Designing a minibinder against a Fannyhessea vaginae protein

The target is the toxin glutamine deamidase domain-containing protein from Fannyhessea vaginae.

Target sequence: MGAFRGAKTDVVGARTRKKAEENLVNKMKSYGEGSRAIVCVQWNGNASGHVFNAEYKNSKMFYRDAQTGKNVNIQHYLSMARPQSVGLVRTDNLRLSDRIRNFVTQTRR

Starting binder: SLGPTNYVMLAGALIKIVLPDGELDDELRELQAAVDEVVRRGSRRDRRRAARIARRMLDAIMRAIEAARGDRRRLIREVRRLLRRALREVRRLL

The two are predicted to dock like this:
């Protein structure tokens, strides 16, 4: 798809963690195959939170911690988070895919 | 809904992807500290105001990344300006 108009944060949280995950997955599906995003969750009972990467590829969701490169168990993260406080920023459509590729290459080392 | 801390964290993660050398770390640190102070001492209204400021900043940063078209110096200048503007607006709530 062409240039992304109105690049903005999507809030996909819900009253339950199951619904929040469904909203996240459905939003990524709506972006399309190969879409990538940064996801932010806020920890329950805490002002702080965590960001990690999401990719929708081959009709599956992949979640990875950007610092460690390890797979993220999304159900585990959502169990510790406020389910209403889940946001994402789509990154594959910002016309900086070369920079995103460079970031991914650097983290693979 | 997202709190102001979340929007600053998203902005920091996005900046790390496109400017990995830490050119804006000081501005991010100052903004995070100001937002943390609003969360600690502010009213619910002030926290909502801070979240709106941070969301607008994040959306503007995404537009600046797209508009820079790979011009790193332009990107640094524009994102620094946006971070400093958000910092001034958040500090008005303190």
């Amino acid at each position: 798809m062409g240039a992304f108009r109105g690049a903005k944060t999507d809030v996909v949280g819900a009253r339950t963690r199951k619904k929040a995950e469904e909203n996240l997955v459905n939003k990524m599906k709506s972006y399309g195959e190969g879409s990538r995003a940064i996801v932010c969750v806020q920890w329950n009972g805490n002002a702080s939170g965590h960001v990690f990467n999401a990719e929708y590829k081959n009709s599956k969701m992949f979640y990875r911690d950007a610092q460690t490169g390890k797979n993220v168990n999304i159900q585990h993260y959502l169990s510790m988070a406020r389910p209403q406080s889940v946001g994402l920023v789509r990154t594959d459509n910002l016309r900086l895919s070369d920079r995103i590729r460079n970031f991914v290459t650097q983290t693979r080392r | 809904s997202l709190g102001p801390t979340n929007y600053v964290m998203l902005a920091g993660a996005l900046i790390k992807i496109v400017l990995p050398d830490g050119e804006l770390d000081d501005e991010l640190r100052e903004l995070q500290a100001a937002v943390d102070e609003v969360v600690r001492r502010g009213s619910r209204r002030d926290r909502r105001r801070a979240a709106r400021i941070a969301r607008r900043m994040l959306d503007a940063i995404m537009r600046a990344i797209e508009a820079a078209r790979g011009d790193r110096r332009r990107l640094i200048r524009e994102v620094r300006r946006l971070l400093r503007r958000a910092l001034r607006e958040v500090r008005r709530l303190l």

All structures and outcomes here are computed predictions, with no assay behind them.

1. L2K changes a leucine in the binder's N-terminal loop that rests on target V11, S85, V86 and G87. The edit is predicted to be strongly affinity-reducing compared with the starting binder, our current lead. No reliable pose emerges, but a charged lysine probably suits this partly hydrophobic patch poorly.

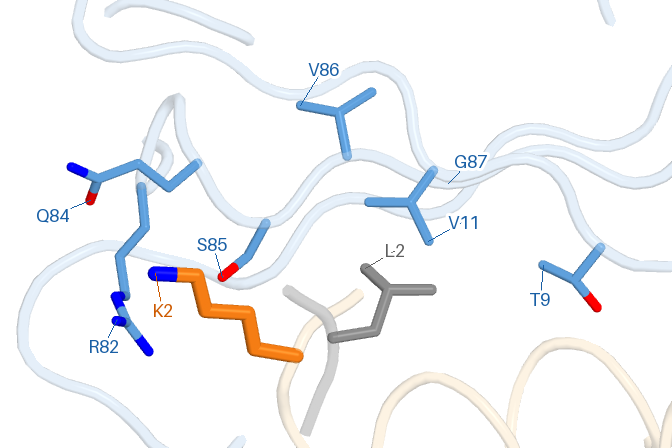
L2K overlaid on the earlier pose, with the old side chain gray, the new one orange and target residues, including V11, S85, V86 and G87, blue. In every panel, a dashed line is a polar contact in that particular model; the text follows the consensus of the predictions, so the two can differ.

2. N6D+D71P alters a helix 1 asparagine lying against target C40 and a loop aspartate with no steady partner. This sequence is predicted to bind far more loosely. Its placement is uncertain, and either the charge near C40 or proline's backbone constraint could be responsible.

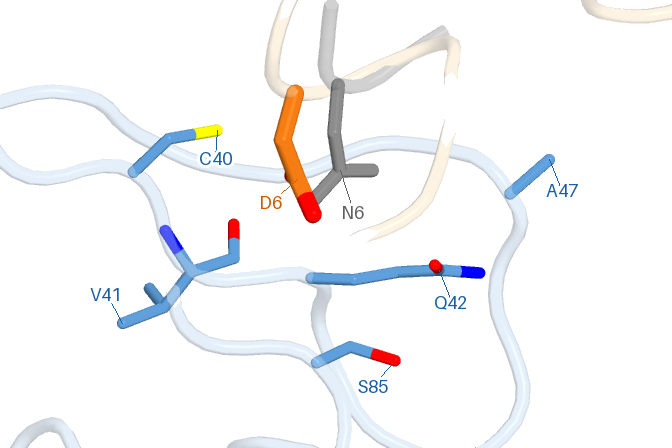
N6D overlaid on the earlier pose, near target C40, V41 and Q42.

3. R72Q replaces a helix 4 arginine that makes no consistent target contact. The prediction is a large impairment. The complex cannot be modelled confidently, and the contacts offer no explanation.

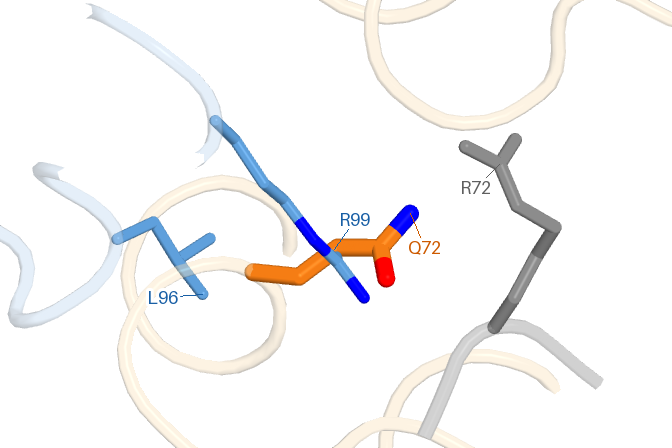
R72Q overlaid on the earlier pose, with target L96 and R99.

4. K16F puts an aromatic ring on helix 1, where the lysine has no regular partner. This binder is predicted to be much weaker than the current lead. No clear pose results, so the cause stays open.

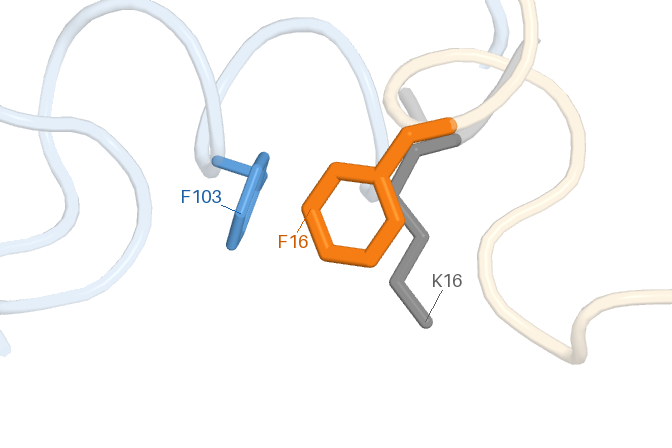
K16F with target F103.

5. R69E reverses the charge of a loop arginine near target R95, which is also positive. With this edit, binding is expected to drop sharply. E69 finds no lasting partner and the pose shifts: binder L75 reaches target L94 and L96, while binder Y7 leaves target T9 and binder M62 leaves target A7 and V89. Reversing an apparent repulsion need not create a salt bridge.

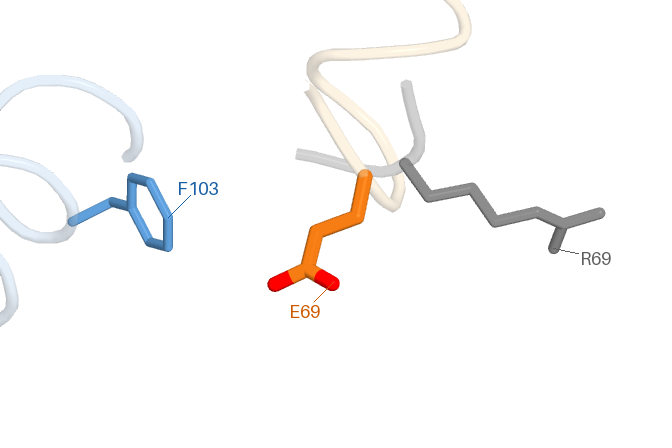
R69E with target F103, the old binder overlaid on the new pose.

6. S1D+M9L changes the first residue, whose backbone hydrogen-bonds to that of target Q84, and a helix 1 methionine covering target G49, H50 and V51. The pair is predicted to be roughly affinity-neutral and is not kept. D1 has no steady contact and L9 touches only G49, suggesting that the lost contacts are dispensable or that the edits offset each other.

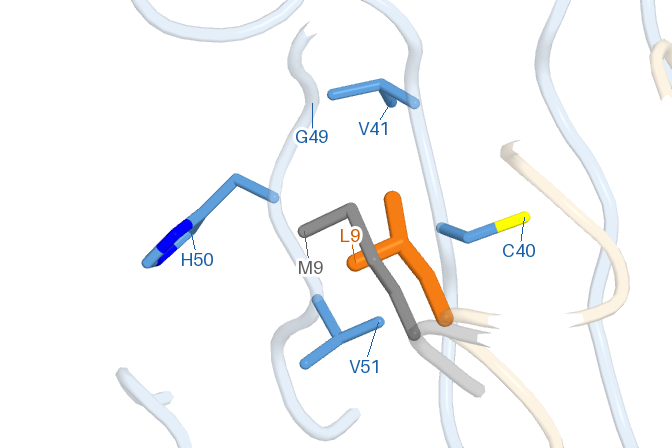
M9L with target G49, H50 and V51.

7. E66R replaces a helix 3 glutamate that grazes target F4, N93 and L94. The sequence is predicted to bind more tightly and becomes the current lead. R66 lies against L94, probably helped by its longer aliphatic stem. Elsewhere, binder T5 meets target A47, and binder R55 hydrogen-bonds to the target T9 backbone.

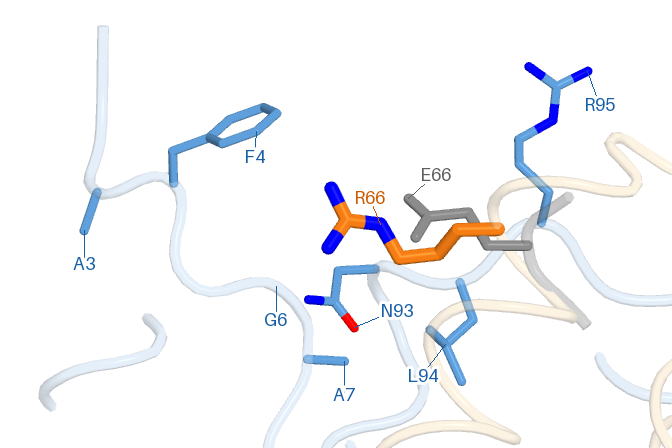
E66R with target F4, N93 and L94.

8. N6D+V18Y edits helix 1, where N6 touches target C40 and Q42 and V18 touches target L96. A large impairment is predicted. Y18 contacts L96 and adds packing and a backbone hydrogen bond at target L94, but D6 only brushes its neighbours and binder I65 loses L96. Either the charge or the added bulk could outweigh the gains.

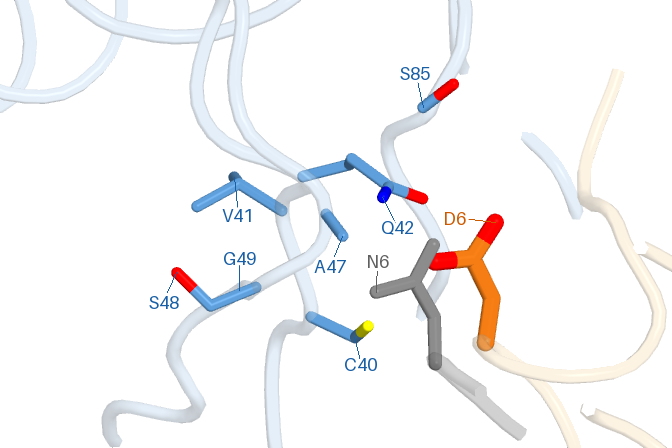
N6D with target C40, Q42 and S85.

9. L10M+D59E changes a helix 1 leucine on target I38, C40 and V89, and a helix 3 aspartate that touches target K8 and hydrogen-bonds to target T9. This binder is predicted to be stronger than the current lead, so both edits carry forward. M10 rests on C40, while E59 keeps the aspartate's contacts and adds target A7. Longer, more flexible side chains may fit better, though neither edit can take the credit alone.

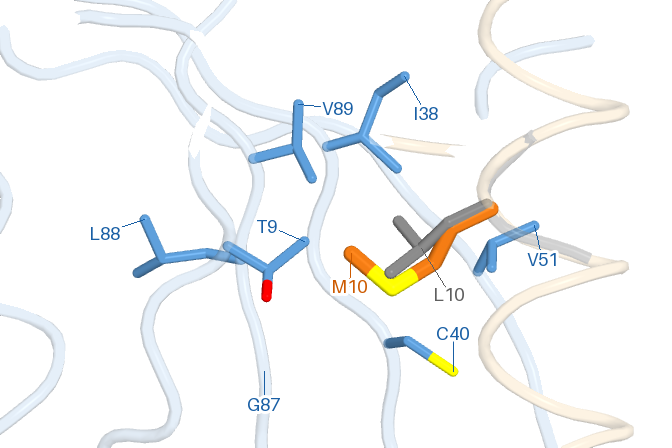
L10M with target I38, C40 and V89.

10. E59R swaps out the glutamate that sits against target A7 and K8 and hydrogen-bonds to the backbone and side chain of target T9. Apply it, and predicted binding falls steeply. R59 retains only K8. A carboxylate can accept hydrogen bonds from a backbone NH and a hydroxyl, whereas arginine's side chain is a donor, which likely explains the loss.

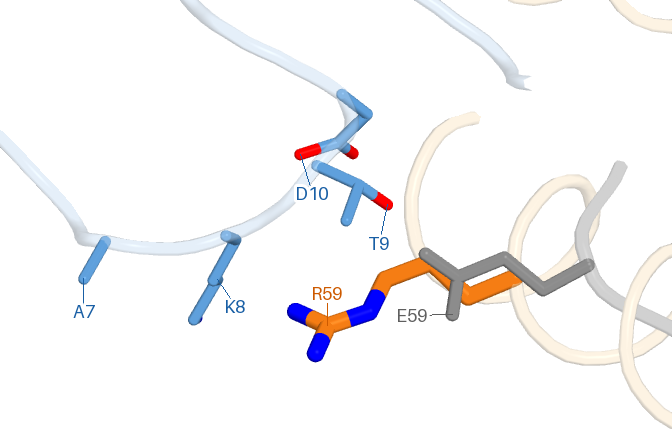
E59R with target A7, K8 and T9.

11. M10W replaces the helix 1 methionine on target C40. The edit is computed to be strongly affinity-reducing. There is no dependable pose, but a rigid indole is plausibly too large for a site that accommodates leucine or methionine.

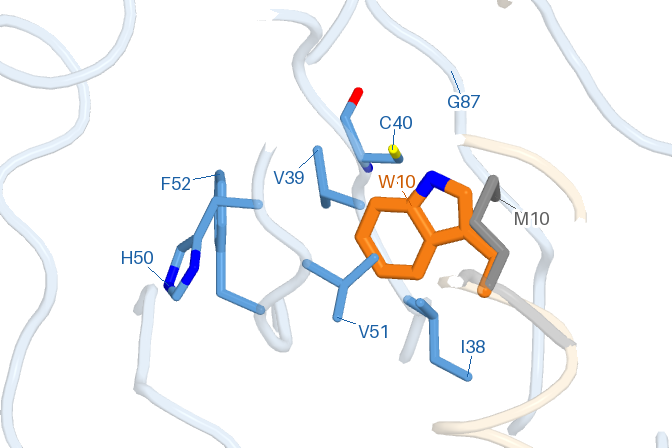
M10W overlaid on the earlier pose, near target I38, C40 and V51.

12. S1N changes the terminal serine, which now only skims target V11 and S85. This sequence is predicted to bind much more loosely. N1 has no stable contact, binder R55 loses its hydrogen bond to target T9, and binder R72 approaches the like-charged target R99. Local contacts do not explain this, especially as aspartate was tolerated here in design 6.

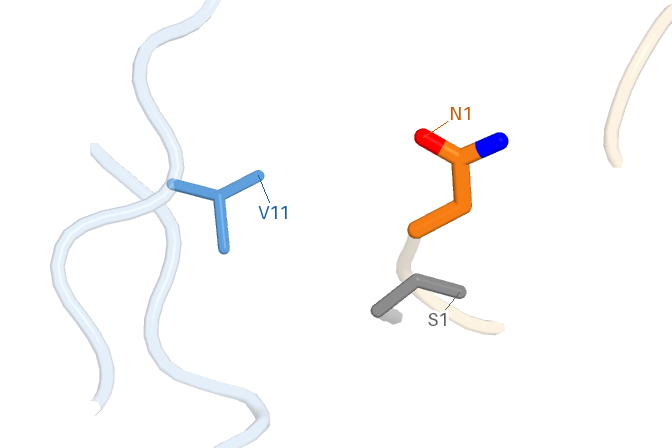
S1N with target V11.

13. N6D+Y7F alters helix 1 neighbours, N6 on target C40 and Q42 and Y7 on target T9. The modelled result is a large impairment. D6 keeps only C40, F7 scarcely reaches T9, and binder L2 loses target V86 and G87. All three designs containing N6D fare badly, which suggests a cost to burying that charge, although it is never tested alone.

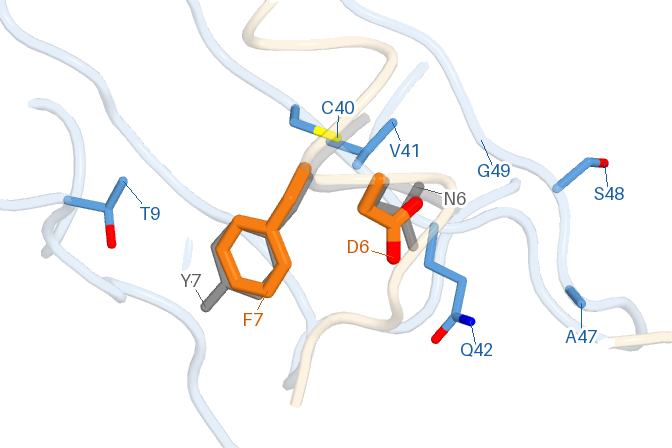
N6D+Y7F with target T9, C40 and Q42.

14. R55G+M62D edits helix 3, where R55 hydrogen-bonds to target T9 and M62 nestles among target A7, K8, V89 and L94. This binder is predicted to be far weaker than the current lead. G55 loses contact, D62 keeps only A7, and binder E59 loses its bond to the T9 backbone. Glycine may loosen the helix, and aspartate is probably a poor match for the hydrophobic patch.

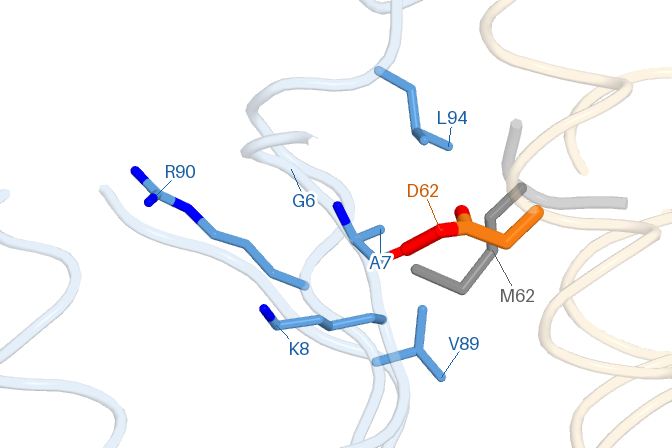
M62D with target A7, V89 and L94.

15. L14I+K16M changes helix 1 residues that respectively rest on target I38 and graze target F103. With both applied, binding is expected to fall a long way. The pose shifts, I14 moves to target V89, M16 brushes target Q67, and binder L58 loses V89. Isoleucine's branching may disturb packing, but losing the lysine could also matter, as in design 4.

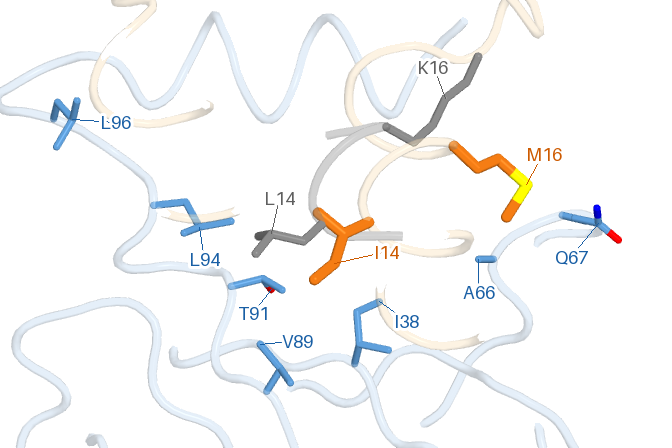
L14I+K16M with target I38, Q67 and V89.

16. I17E+R55Q replaces a helix 1 isoleucine on target I38 and I100, and the helix 3 arginine bonded to target T9. The pair is predicted to be affinity-enhancing and joins the current lead. E17 hydrogen-bonds to target N53, Q55 preserves the T9 bond, and binder R66 and R69 no longer sit close to target R95. The new bond and reduced repulsion may both help, but the edits' shares cannot be separated.

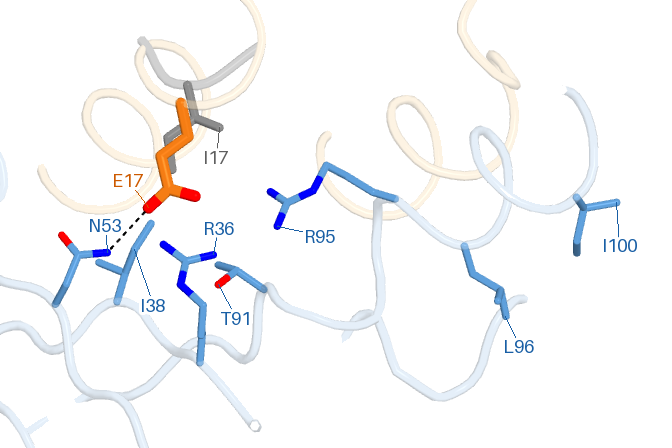
I17E with target I38, N53 and I100.

17. V39L+M62W enlarges a helix 2 valine just touching target A47 and the helix 3 methionine on target A7, V89 and L94. The sequence is predicted to bind far more loosely. L39 settles on A47, and W62 adds target N93 and a hydrogen bond to the target R90 backbone. However, binder M10, L58 and E59 each lose packing, so the extra bulk may disturb the wider fit.

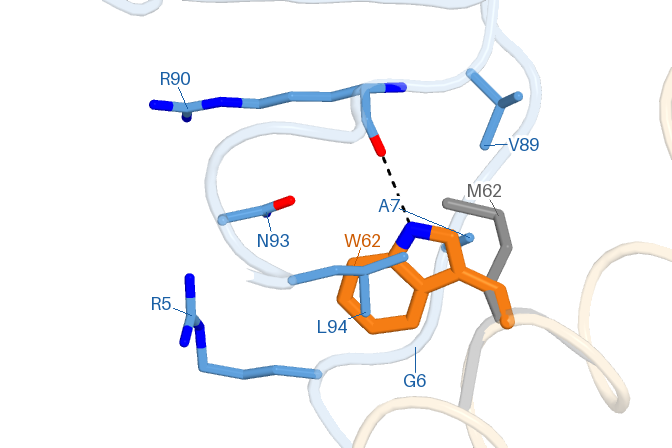
M62W with target A7, V89, R90 and L94.

18. R66E+G70N changes the helix 3 arginine, now resting on target F4 and bonded to the target N93 backbone, and a loop glycine without steady contacts. An impairment is predicted, though milder than the previous one. E66 only skirts target N93, L94 and R95, and N70 grazes target R101. Together with design 7, this points to the loss of arginine's reach, although G70N may contribute.

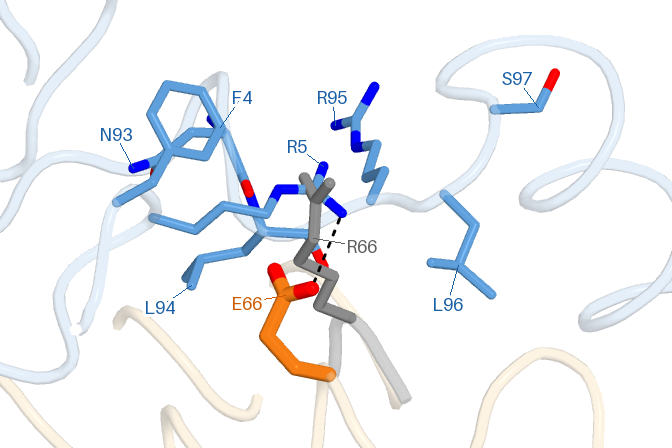
R66E with target F4, N93, L94 and R95.

19. E59S shortens the helix 3 glutamate that lies along target A7, K8 and T9 and hydrogen-bonds to T9. With this edit, predicted binding drops sharply. S59 touches only A7, the pose shifts, and binder Q55 also loses its T9 bond. Serine is probably too short to stand in for the carboxylate.

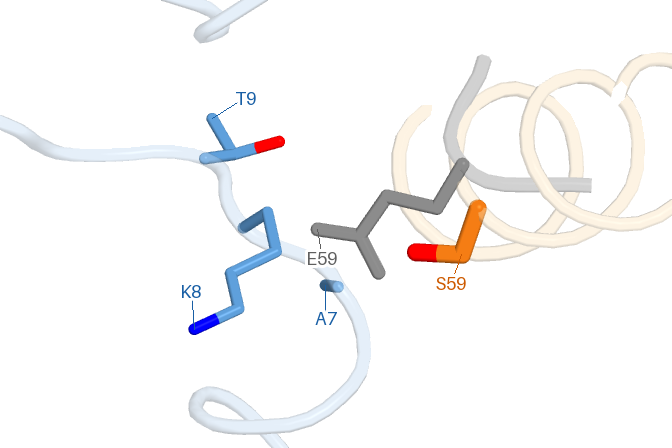
E59S with target A7, K8 and T9.

The best binder overall is design 16, which carries L10M+I17E+R55Q+D59E+E66R and is predicted to bind far better than the start, with a confidently modelled interface.

Final sequence: SLGPTNYVMMAGALIKEVLPDGELDDELRELQAAVDEVVRRGSRRDRRRAARIAQRMLEAIMRAIRAARGDRRRLIREVRRLLRRALREVRRLL

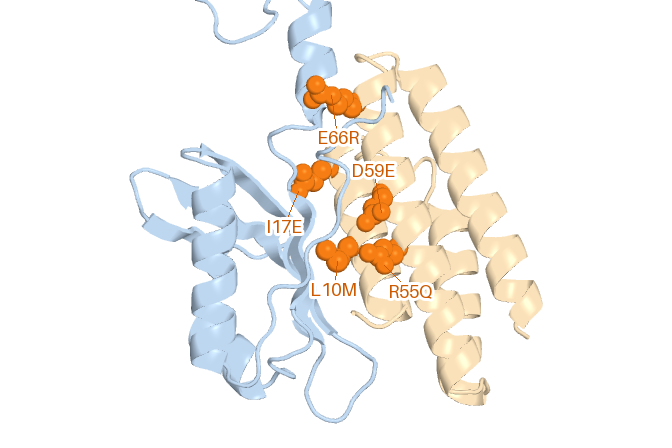
The final complex, with the target pale blue, the binder pale orange and side chains that differ from the start as orange spheres.

The predictions favor a binder that covers the target's strands with medium-sized hydrophobic side chains. Binder L2 sits on target V11 and S85 to G87, M10 on target C40 and G87 to V89, and A13 and L14 on target I38. From helix 3, L58, M62 and I65 together cover target V89 and L94.

Around that core, they favor a carboxylate at binder position 59 to hydrogen-bond with target T9, supported by a polar side chain such as glutamine at 55. Arginine at 66 reaches target F4 and the N93 backbone, while glutamate at 17, tested only alongside R55Q, pairs with target N53.

They disfavor lysine at binder position 2, tryptophan at 10, and arginine or serine at 59. Paired edits also argue, less directly, against aspartate at 6 and aspartate or tryptophan at 62. Even binder S1, K16, R69 and R72, which make little direct contact, can be costly to change, and a bulky side chain's extra contacts may come at the expense of the surrounding fit.